# Side-chain swaps in a minibinder against an Aliiglaciecola Roadblock/LAMTOR2 domain-containing protein

Target sequence: MDRIEQFFKGYATTLDQGLLVQLSDFSGKSLVFVTDDTKQICHSDAEIINVHETILKALQAGSVTKHVPKIIQSMRLSESVLFVKVRWDLYDQNEKLLFSCYCSYTLQTDEETLFKILVIVLDDEQKQLSELIKQFWN

Starting binder sequence: GDEVTVIDYRSRFDPNPDPDDPNIKAYEFVLVLEIDGKLKEITDIDYSDENGEVVDTEPTATEIDPEDQ

The predicted pose of the binder on its target:
Amino acid sequence: MDRIEQFFKGYATTLDQGLLVQLSDFSGKSLVFVTDDTKQICHSDAEIINVHETILKALQAGSVTKHVPKIIQSMRLSESVLFVKVRWDLYDQNEKLLFSCYCSYTLQTDEETLFKILVIVLDDEQKQLSELIKQFWN
Amino acid sequence: GDEVTVIDYRSRFDPNPDPDDPNIKAYEFVLVLEIDGKLKEITDIDYSDENGEVVDTEPTATEIDPEDQ
């Protein structure tokens, strides 16, 4: 299994289980979360946790219980930085596809075996997840 | 220290990117990052059909030389 695929499958499992602290540990010391309506630059663990709590609350409000990632493309931007585009297929408890969205991730690694998320871009053209995020955004 | 900075982000929607196929729409974003003092521009275009299914996607990255500004 590709290391990038393994990373996002772990992230997806953590989303499925709603484990806030573990989900936030996928991020580095800082995080930038961007949508068409929102730009949050996080400089502390508390801010990073708040972004992930907002994402989890939005997913729960959308009745999402299963998150399936598909790696669309990855590109190396530097020796230690990758750009990864992911399609998320989002399902309810009955395995019905509710909707899909795309997220692009900027990852950093020192040894190609430990990835941290630095930037999340939510590219949700149908605005389903983006509107839920706005409801919980502070 | 931190080697990655978000410089710019923008997006747009094109309801008719292909004049020969009126059912195709495009959503584009541009993300500009500074990595180790060098600018990288990431452009991503998703082409979707009338049902919102993405049928093609073209993320690319180019390095921007600040001295060409």
């Amino acid at each position: 299994m590709d290391r990038i695929e393994q990373f996002f499958k772990g992230y997806a499992t953590t989303l499925d289980q709603g484990l806030l602290v573990q989900l936030s540990d996928f991020s580095g010391k800082s995080l930038v979360f961007v949508t068409d309506d929102t730009k949050q630059i996080c400089h502390s663990d508390a801010e990073i946790i708040n972004v992930h709590e907002t994402i989890l609350k939005a997913l729960q409000a959308g009745s999402v219980t299963k998150h399936v990632p598909k790696i669309i493309q990855s590109m190396r931007l530097s020796e230690s930085v990758l750009f990864v585009k992911v399609r998320w297929d989002l399902y309810d408890q009955n395995e019905k596809l509710l909707f899909s969205c795309y997220c692009s991730y900027t990852l950093q690694t020192d040894e190609e075996t430990l990835f941290k998320i630095l930037v999340i871009v939510l590219d949700d053209e149908q605005k389903q997840l983006s509107e839920l995020i706005k409801q919980f955004w502070n | 220290g931190d080697e990655v900075t978000v410089i710019d982000y923008r997006s747009r929607f094109d309801p008719n990117p292909d004049p020969d196929d009126p059912n195709i729409k495009a959503y584009e974003f541009v993300l500009v990052l500074e990595i180790d003092g060098k600018l990288k521009e990431i452009t991503d275009i998703d082409y979707s059909d009338e049902n919102g299914e993405v049928v093609d996607t073209e993320p690319t990255a180019t390095e921007i030389d600040p001295e060409d500004q």

The target is a Roadblock/LAMTOR2 domain-containing protein from Aliiglaciecola, or possibly one domain of it. The site lies mainly on its strands, where Val32, Val34, Leu77, Val81, Phe83, Leu118, Val119 and Val121 offer a hydrophobic surface. Charged target residues, including Asp36, Lys85, Arg87, Asp123 and Glu125, also take part. The 69-residue minibinder meets this surface chiefly through four strands.

All structures and outcomes here reflect a computed view of the interface, not laboratory results. Each design makes one swap in the current lead, which is initially the starting binder.

## 1. F29M

Phe29, on the binder's second strand, rests against target Phe83, Ser104 and Val121. Relative to the current lead, F29M is predicted to leave complex formation essentially unaffected, and it is not kept. Methionine only grazes the target, but binder Leu31 now reaches target Phe83 and binder Val4 reaches target Val81. These gains may offset the missing ring and the loss of hydrogen bonds from binder Thr57 and Pro59.

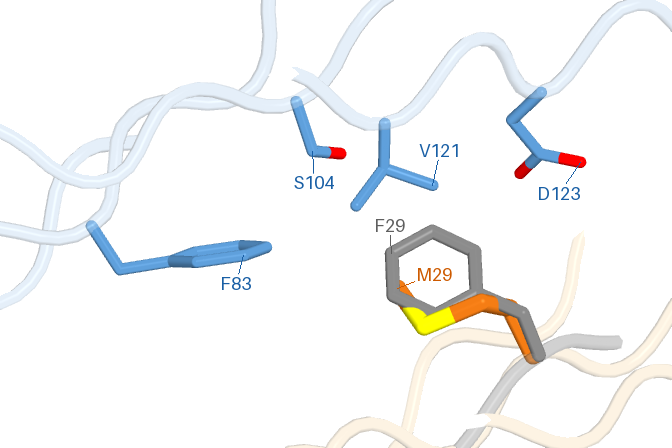
F29M beside target Phe83, Ser104, Val121 and Asp123, with the old side chain gray, the new one orange and target residues blue. Each close-up shows one of several predicted models, with close polar atoms joined by dashes; a bond that most other predictions lack is treated as absent in the text.

## 2. Y27R

Binder Tyr27, also on the second strand, lies against target Glu125. In silico, Y27R should not appreciably alter affinity, so the lead stands. Arginine keeps that contact and forms salt bridges with target Asp36 and Asp123, but sits near target Lys127. Repulsion there, together with the cost of stripping water from charged groups, may cancel the benefit.

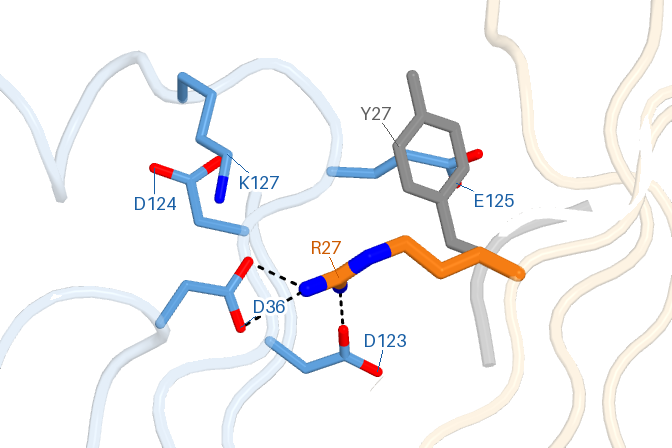
Y27R among target Asp36, Asp123, Glu125 and Lys127.

## 3. D44E

Asp44, on the binder's third strand, forms a salt bridge with target Lys85 close to the like charge of target Asp123. The D44E variant is expected to bind less tightly than the current lead. Glutamate retains the bridge and adds a hydrogen bond to target Ser104, but binder Phe29 loses target Val121, and binder Thr57 and Pro59 lose their hydrogen bonds. The longer side chain may nudge its neighbors out of place.

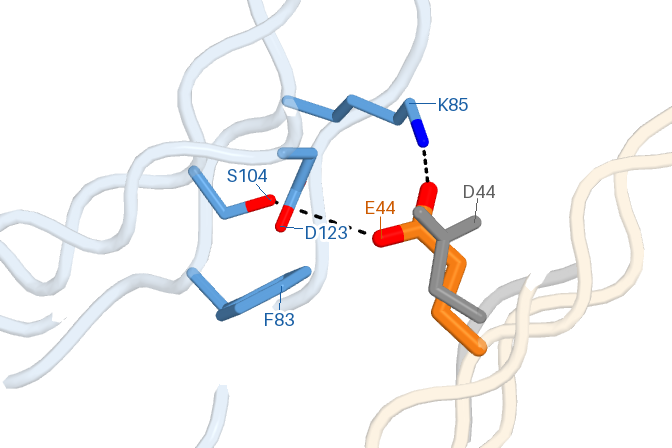
D44E with target Phe83, Lys85, Ser104 and Asp123.

## 4. I42W

Binder Ile42, on the third strand, sits against target Leu77 and Phe83. Compared with the current lead, I42W produces much looser predicted binding. The variant cannot be placed reliably on the target, so its contacts are unknown. The indole is plausibly too large for a space that accommodates isoleucine.

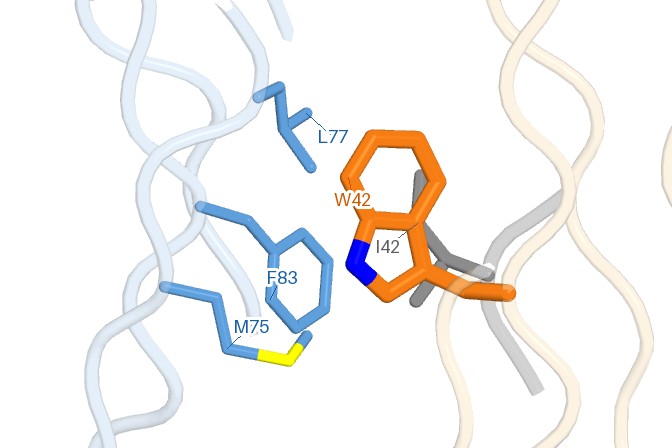
I42W overlaid on the earlier pose, near target Met75, Leu77 and Phe83.

## 5. L33Y

Leu33, on the binder's second strand, makes only glancing contact with target Leu77 and Thr106. Predicted binding under L33Y is severely impaired, and no dependable arrangement of the complex emerges. Light contact need not mean spare room: a rigid ring could crowd this spot or bury its hydroxyl without a partner.

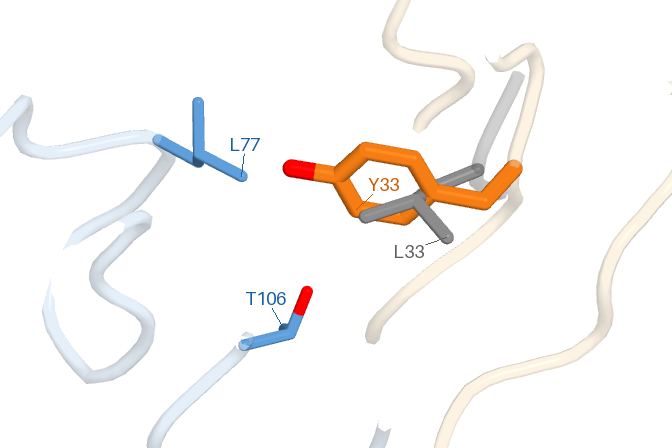
L33Y overlaid on the earlier pose, beside target Leu77 and Thr106.

## 6. Y9K

Binder Tyr9, on the first strand, covers target Val34 and Val121. Relative to the current lead, Y9K seems to disfavor formation of the modelled complex. Lysine keeps target Val34 and gains a salt bridge to Asp36, but gives up Val121. Binder Phe29 also loses target Phe83, while binder Val6 picks up target Lys39. The new charge pair apparently cannot replace the ring's hydrophobic coverage.

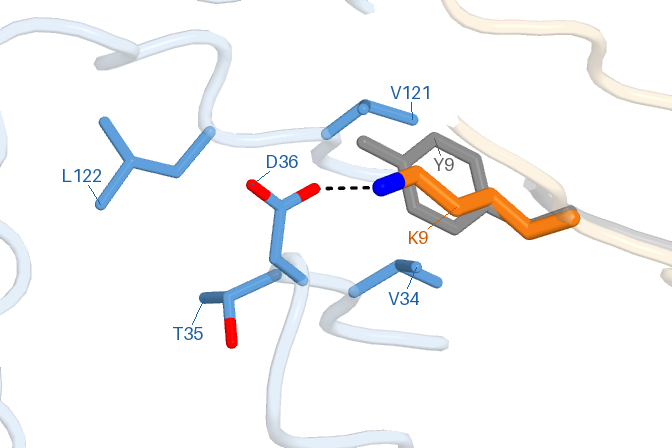
Y9K with target Val34, Asp36 and Val121.

## 7. I35W

Ile35, on the binder's second strand, nestles against target Leu77 and Val81. In silico, I35W should sharply lower affinity. The binder's position becomes too uncertain to assign contacts, though tryptophan may simply be too bulky for this aliphatic patch.

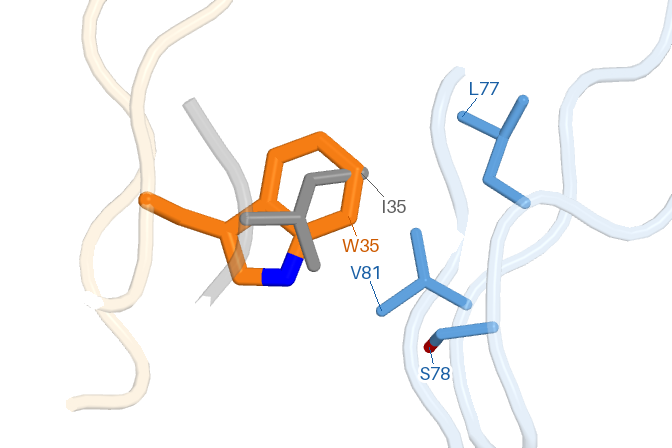
I35W near target Leu77, Ser78 and Val81.

## 8. V4A

Binder Val4, on the first strand, contacts target Leu118. The V4A variant is predicted to bind less tightly than the current lead. Alanine still reaches that leucine, while the backbone hydrogen bond between binder Pro59 and target Gln73 disappears. The smaller side chain probably buries less hydrophobic surface, even though the contact survives.

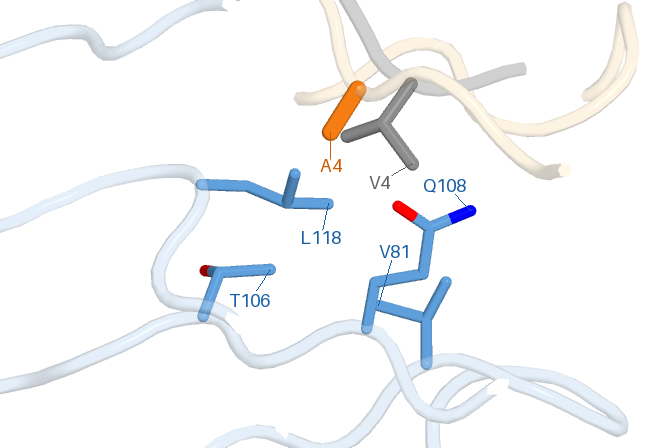
V4A with target Val81, Thr106, Gln108 and Leu118.

## 9. I35Y

This design puts tyrosine in place of binder Ile35, the partner of target Leu77 and Val81. Against the current lead, I35Y gives far looser computed binding, with no trustworthy placement of the binder. Tyrosine is smaller than tryptophan yet fares similarly, suggesting that a flat ring fits poorly where the branched chain sits.

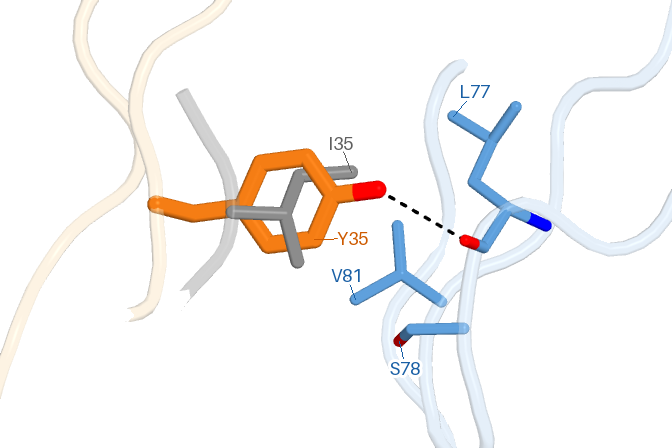
I35Y beside target Leu77, Ser78 and Val81.

## 10. D2T

Asp2 lies in a loop at the binder's N-terminus and has no persistent target contact. Predicted binding under D2T is preserved, and the lead is unchanged. Threonine forms a hydrogen bond with target Ser80, which may yield little because water can satisfy the same groups.

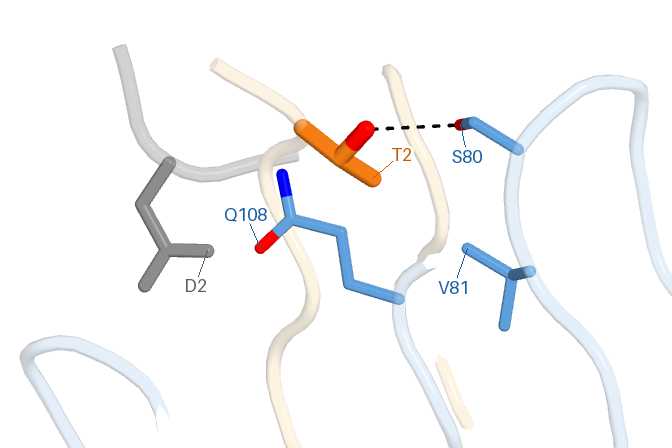
D2T near target Ser80, Val81 and Gln108, with the old binder overlaid on the new pose.

## 11. I35T

Here binder Ile35, next to target Leu77 and Val81, becomes threonine, which is also beta-branched but smaller and polar. Relative to the current lead, I35T is predicted to strongly disfavor complex formation. No reliable bound structure results. Taken with the aromatic swaps, this suggests that the position needs both hydrophobicity and roughly the size and shape of isoleucine.

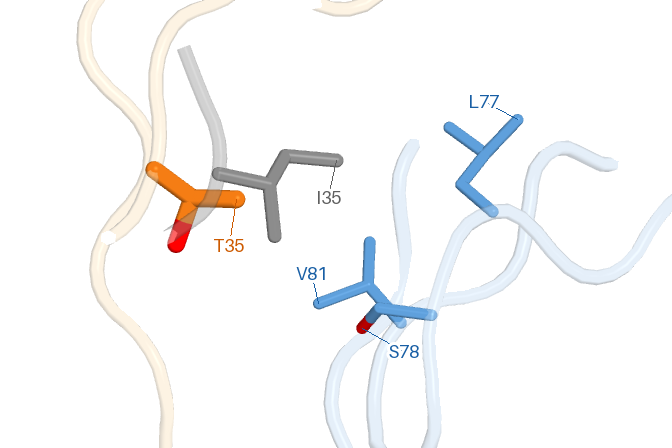
I35T overlaid on the earlier pose, with target Leu77, Ser78 and Val81.

## 12. G52N

Gly52, in the loop between the binder's third and fourth strands, just brushes target Gln126. In silico, G52N should greatly reduce affinity. The complex is too uncertain for contacts to explain why. Glycine may permit a backbone turn that the loop needs, or there may be no room for a side chain.

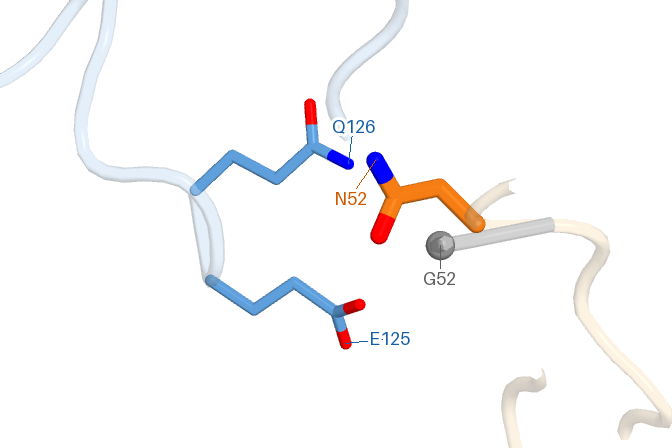
G52N overlaid on the earlier pose, near target Glu125 and Gln126.

## 13. V6Y

Binder Val6, on the first strand, touches target Val32 and Val119. The V6Y variant is expected to bind more tightly than the current lead, and takes its place. Tyrosine keeps target Val32 and extends to Lys39 and Ile41. Binder Leu31 takes over the contact with target Val119, and binder Asp2 gains a hydrogen bond to the backbone of target Ser80. The ring likely helps by covering more nonpolar surface, including the hydrocarbon part of the lysine.

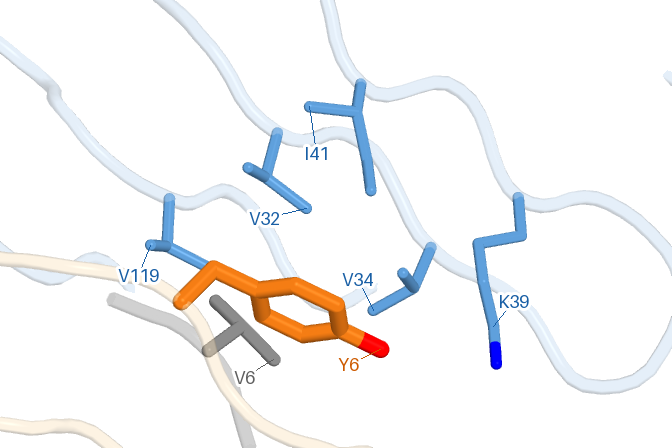
V6Y among target Val32, Val34, Lys39, Ile41 and Val119.

## 14. T62R

Thr62, on the binder's fourth strand, makes no lasting contact with the target. Compared with the current lead, T62R produces tighter predicted binding, and it is carried forward with V6Y. Arginine has no stable target partner either, so the contacts do not explain the gain. Easing charge repulsion within this very acidic binder is one untested possibility.

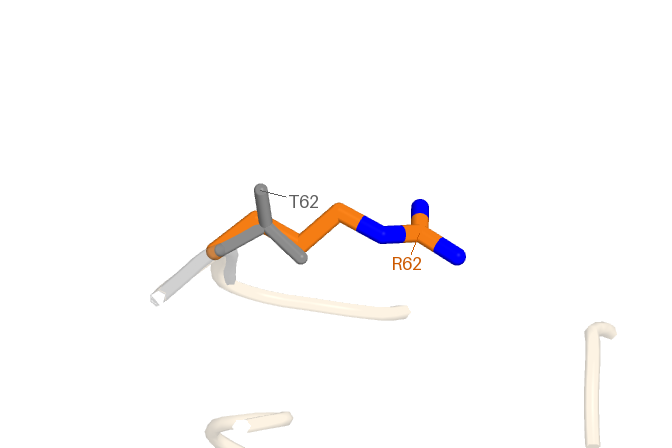
T62R, with no target residue close enough to be drawn.

## 15. V4G

This swap removes the side chain of binder Val4, which rests on target Leu118. Modelled binding under V4G is greatly impaired, and valine stays. Glycine makes no consistent contact, and nearby binder Asp2 loses its hydrogen bonding to target Ser80. Elsewhere, binder Phe13 meets target Glu125 and binder Thr57 shifts its hydrogen bond from target Lys85 to Gln73. Together with V4A, this suggests that valine's hydrophobic bulk anchors the start of the first strand.

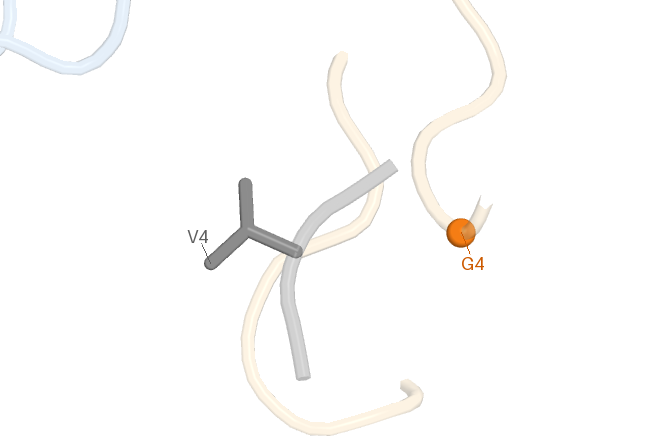
V4G, with the old binder overlaid on the new pose and no target residue near enough to be drawn.

## 16. E53D

Binder Glu53, a loop residue, forms a salt bridge with target Arg87. Relative to the current lead, E53D seems to leave predicted complex formation about the same, and it is not adopted. The shorter aspartate no longer holds the bridge, implying that this charge pair contributes little.

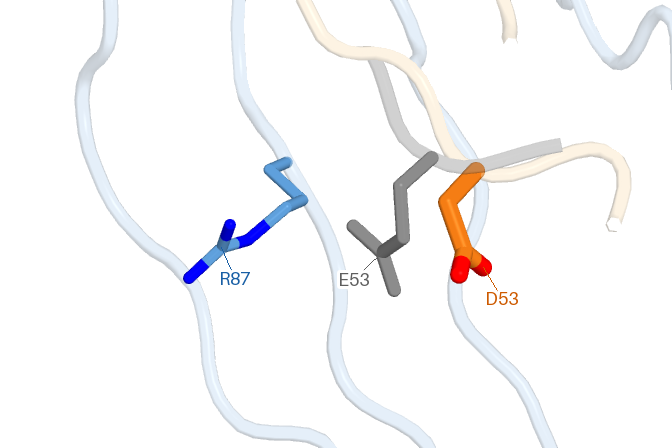
E53D with target Arg87.

## 17. P59I

In the current lead, Pro59 on the binder's fourth strand lies against target Gln73, Phe83 and Lys85, with a backbone hydrogen bond to Gln73. In silico, P59I should raise affinity, and the swap is kept. Isoleucine loses that bond but retains the packing and adds target Met75.

Binder Phe13, Leu31 and Thr57 gain packing against target Glu125, Phe83 and Lys85, respectively. Meanwhile, binder Ser48 and Thr57 lose hydrogen bonds, and binder Tyr27 no longer rests against target Asp36. Broader nonpolar contact probably outweighs these losses, and isoleucine's preference for strands may also help.

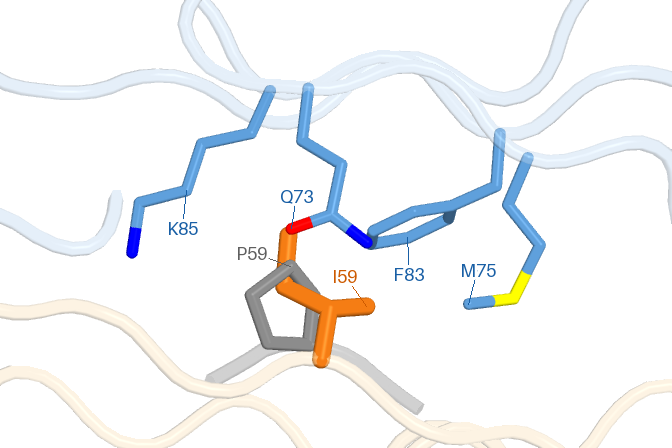
P59I with target Gln73, Met75, Phe83 and Lys85.

## The resulting binder and the target's preferences

The best design combines V6Y, T62R and P59I. It is predicted to bind far better than the starting binder, with a confidently modelled interface.

Final binder sequence: GDEVTYIDYRSRFDPNPDPDDPNIKAYEFVLVLEIDGKLKEITDIDYSDENGEVVDTEITAREIDPEDQ

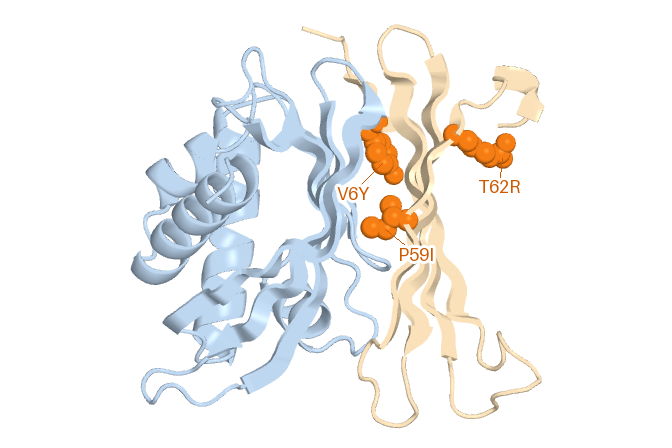
The whole final complex, with the target pale blue, the binder pale orange and the side chains from V6Y, P59I and T62R as orange spheres.

The predictions favor a binder that covers the target's hydrophobic strands with closely fitted side chains. Around target Leu77, Val81, Phe83 and Thr106, they favor branched aliphatic residues: binder Leu33, Ile35 and Ile42. The aromatic swaps tried at these positions are all very costly, as is threonine at 35. Binder position 4 prefers valine to smaller residues against target Leu118, and loop position 52 is best left as glycine.

Tyrosine is favored at binder position 6, facing target Val32, Lys39 and Ile41, and at position 9, over target Val34 and Val121. Isoleucine at binder position 59 extends coverage to target Met75, while position 29 accepts either phenylalanine or methionine. Arginine is preferred to threonine at binder position 62, for reasons the contacts do not reveal.

The predictions give less weight to polar contacts. New salt bridges or hydrogen bonds from swaps at binder positions 2, 9, 27 and 44 bring no net gain, and losing the bridge at 53 has little effect. They argue against giving up well-fitted hydrophobic packing to obtain such a contact.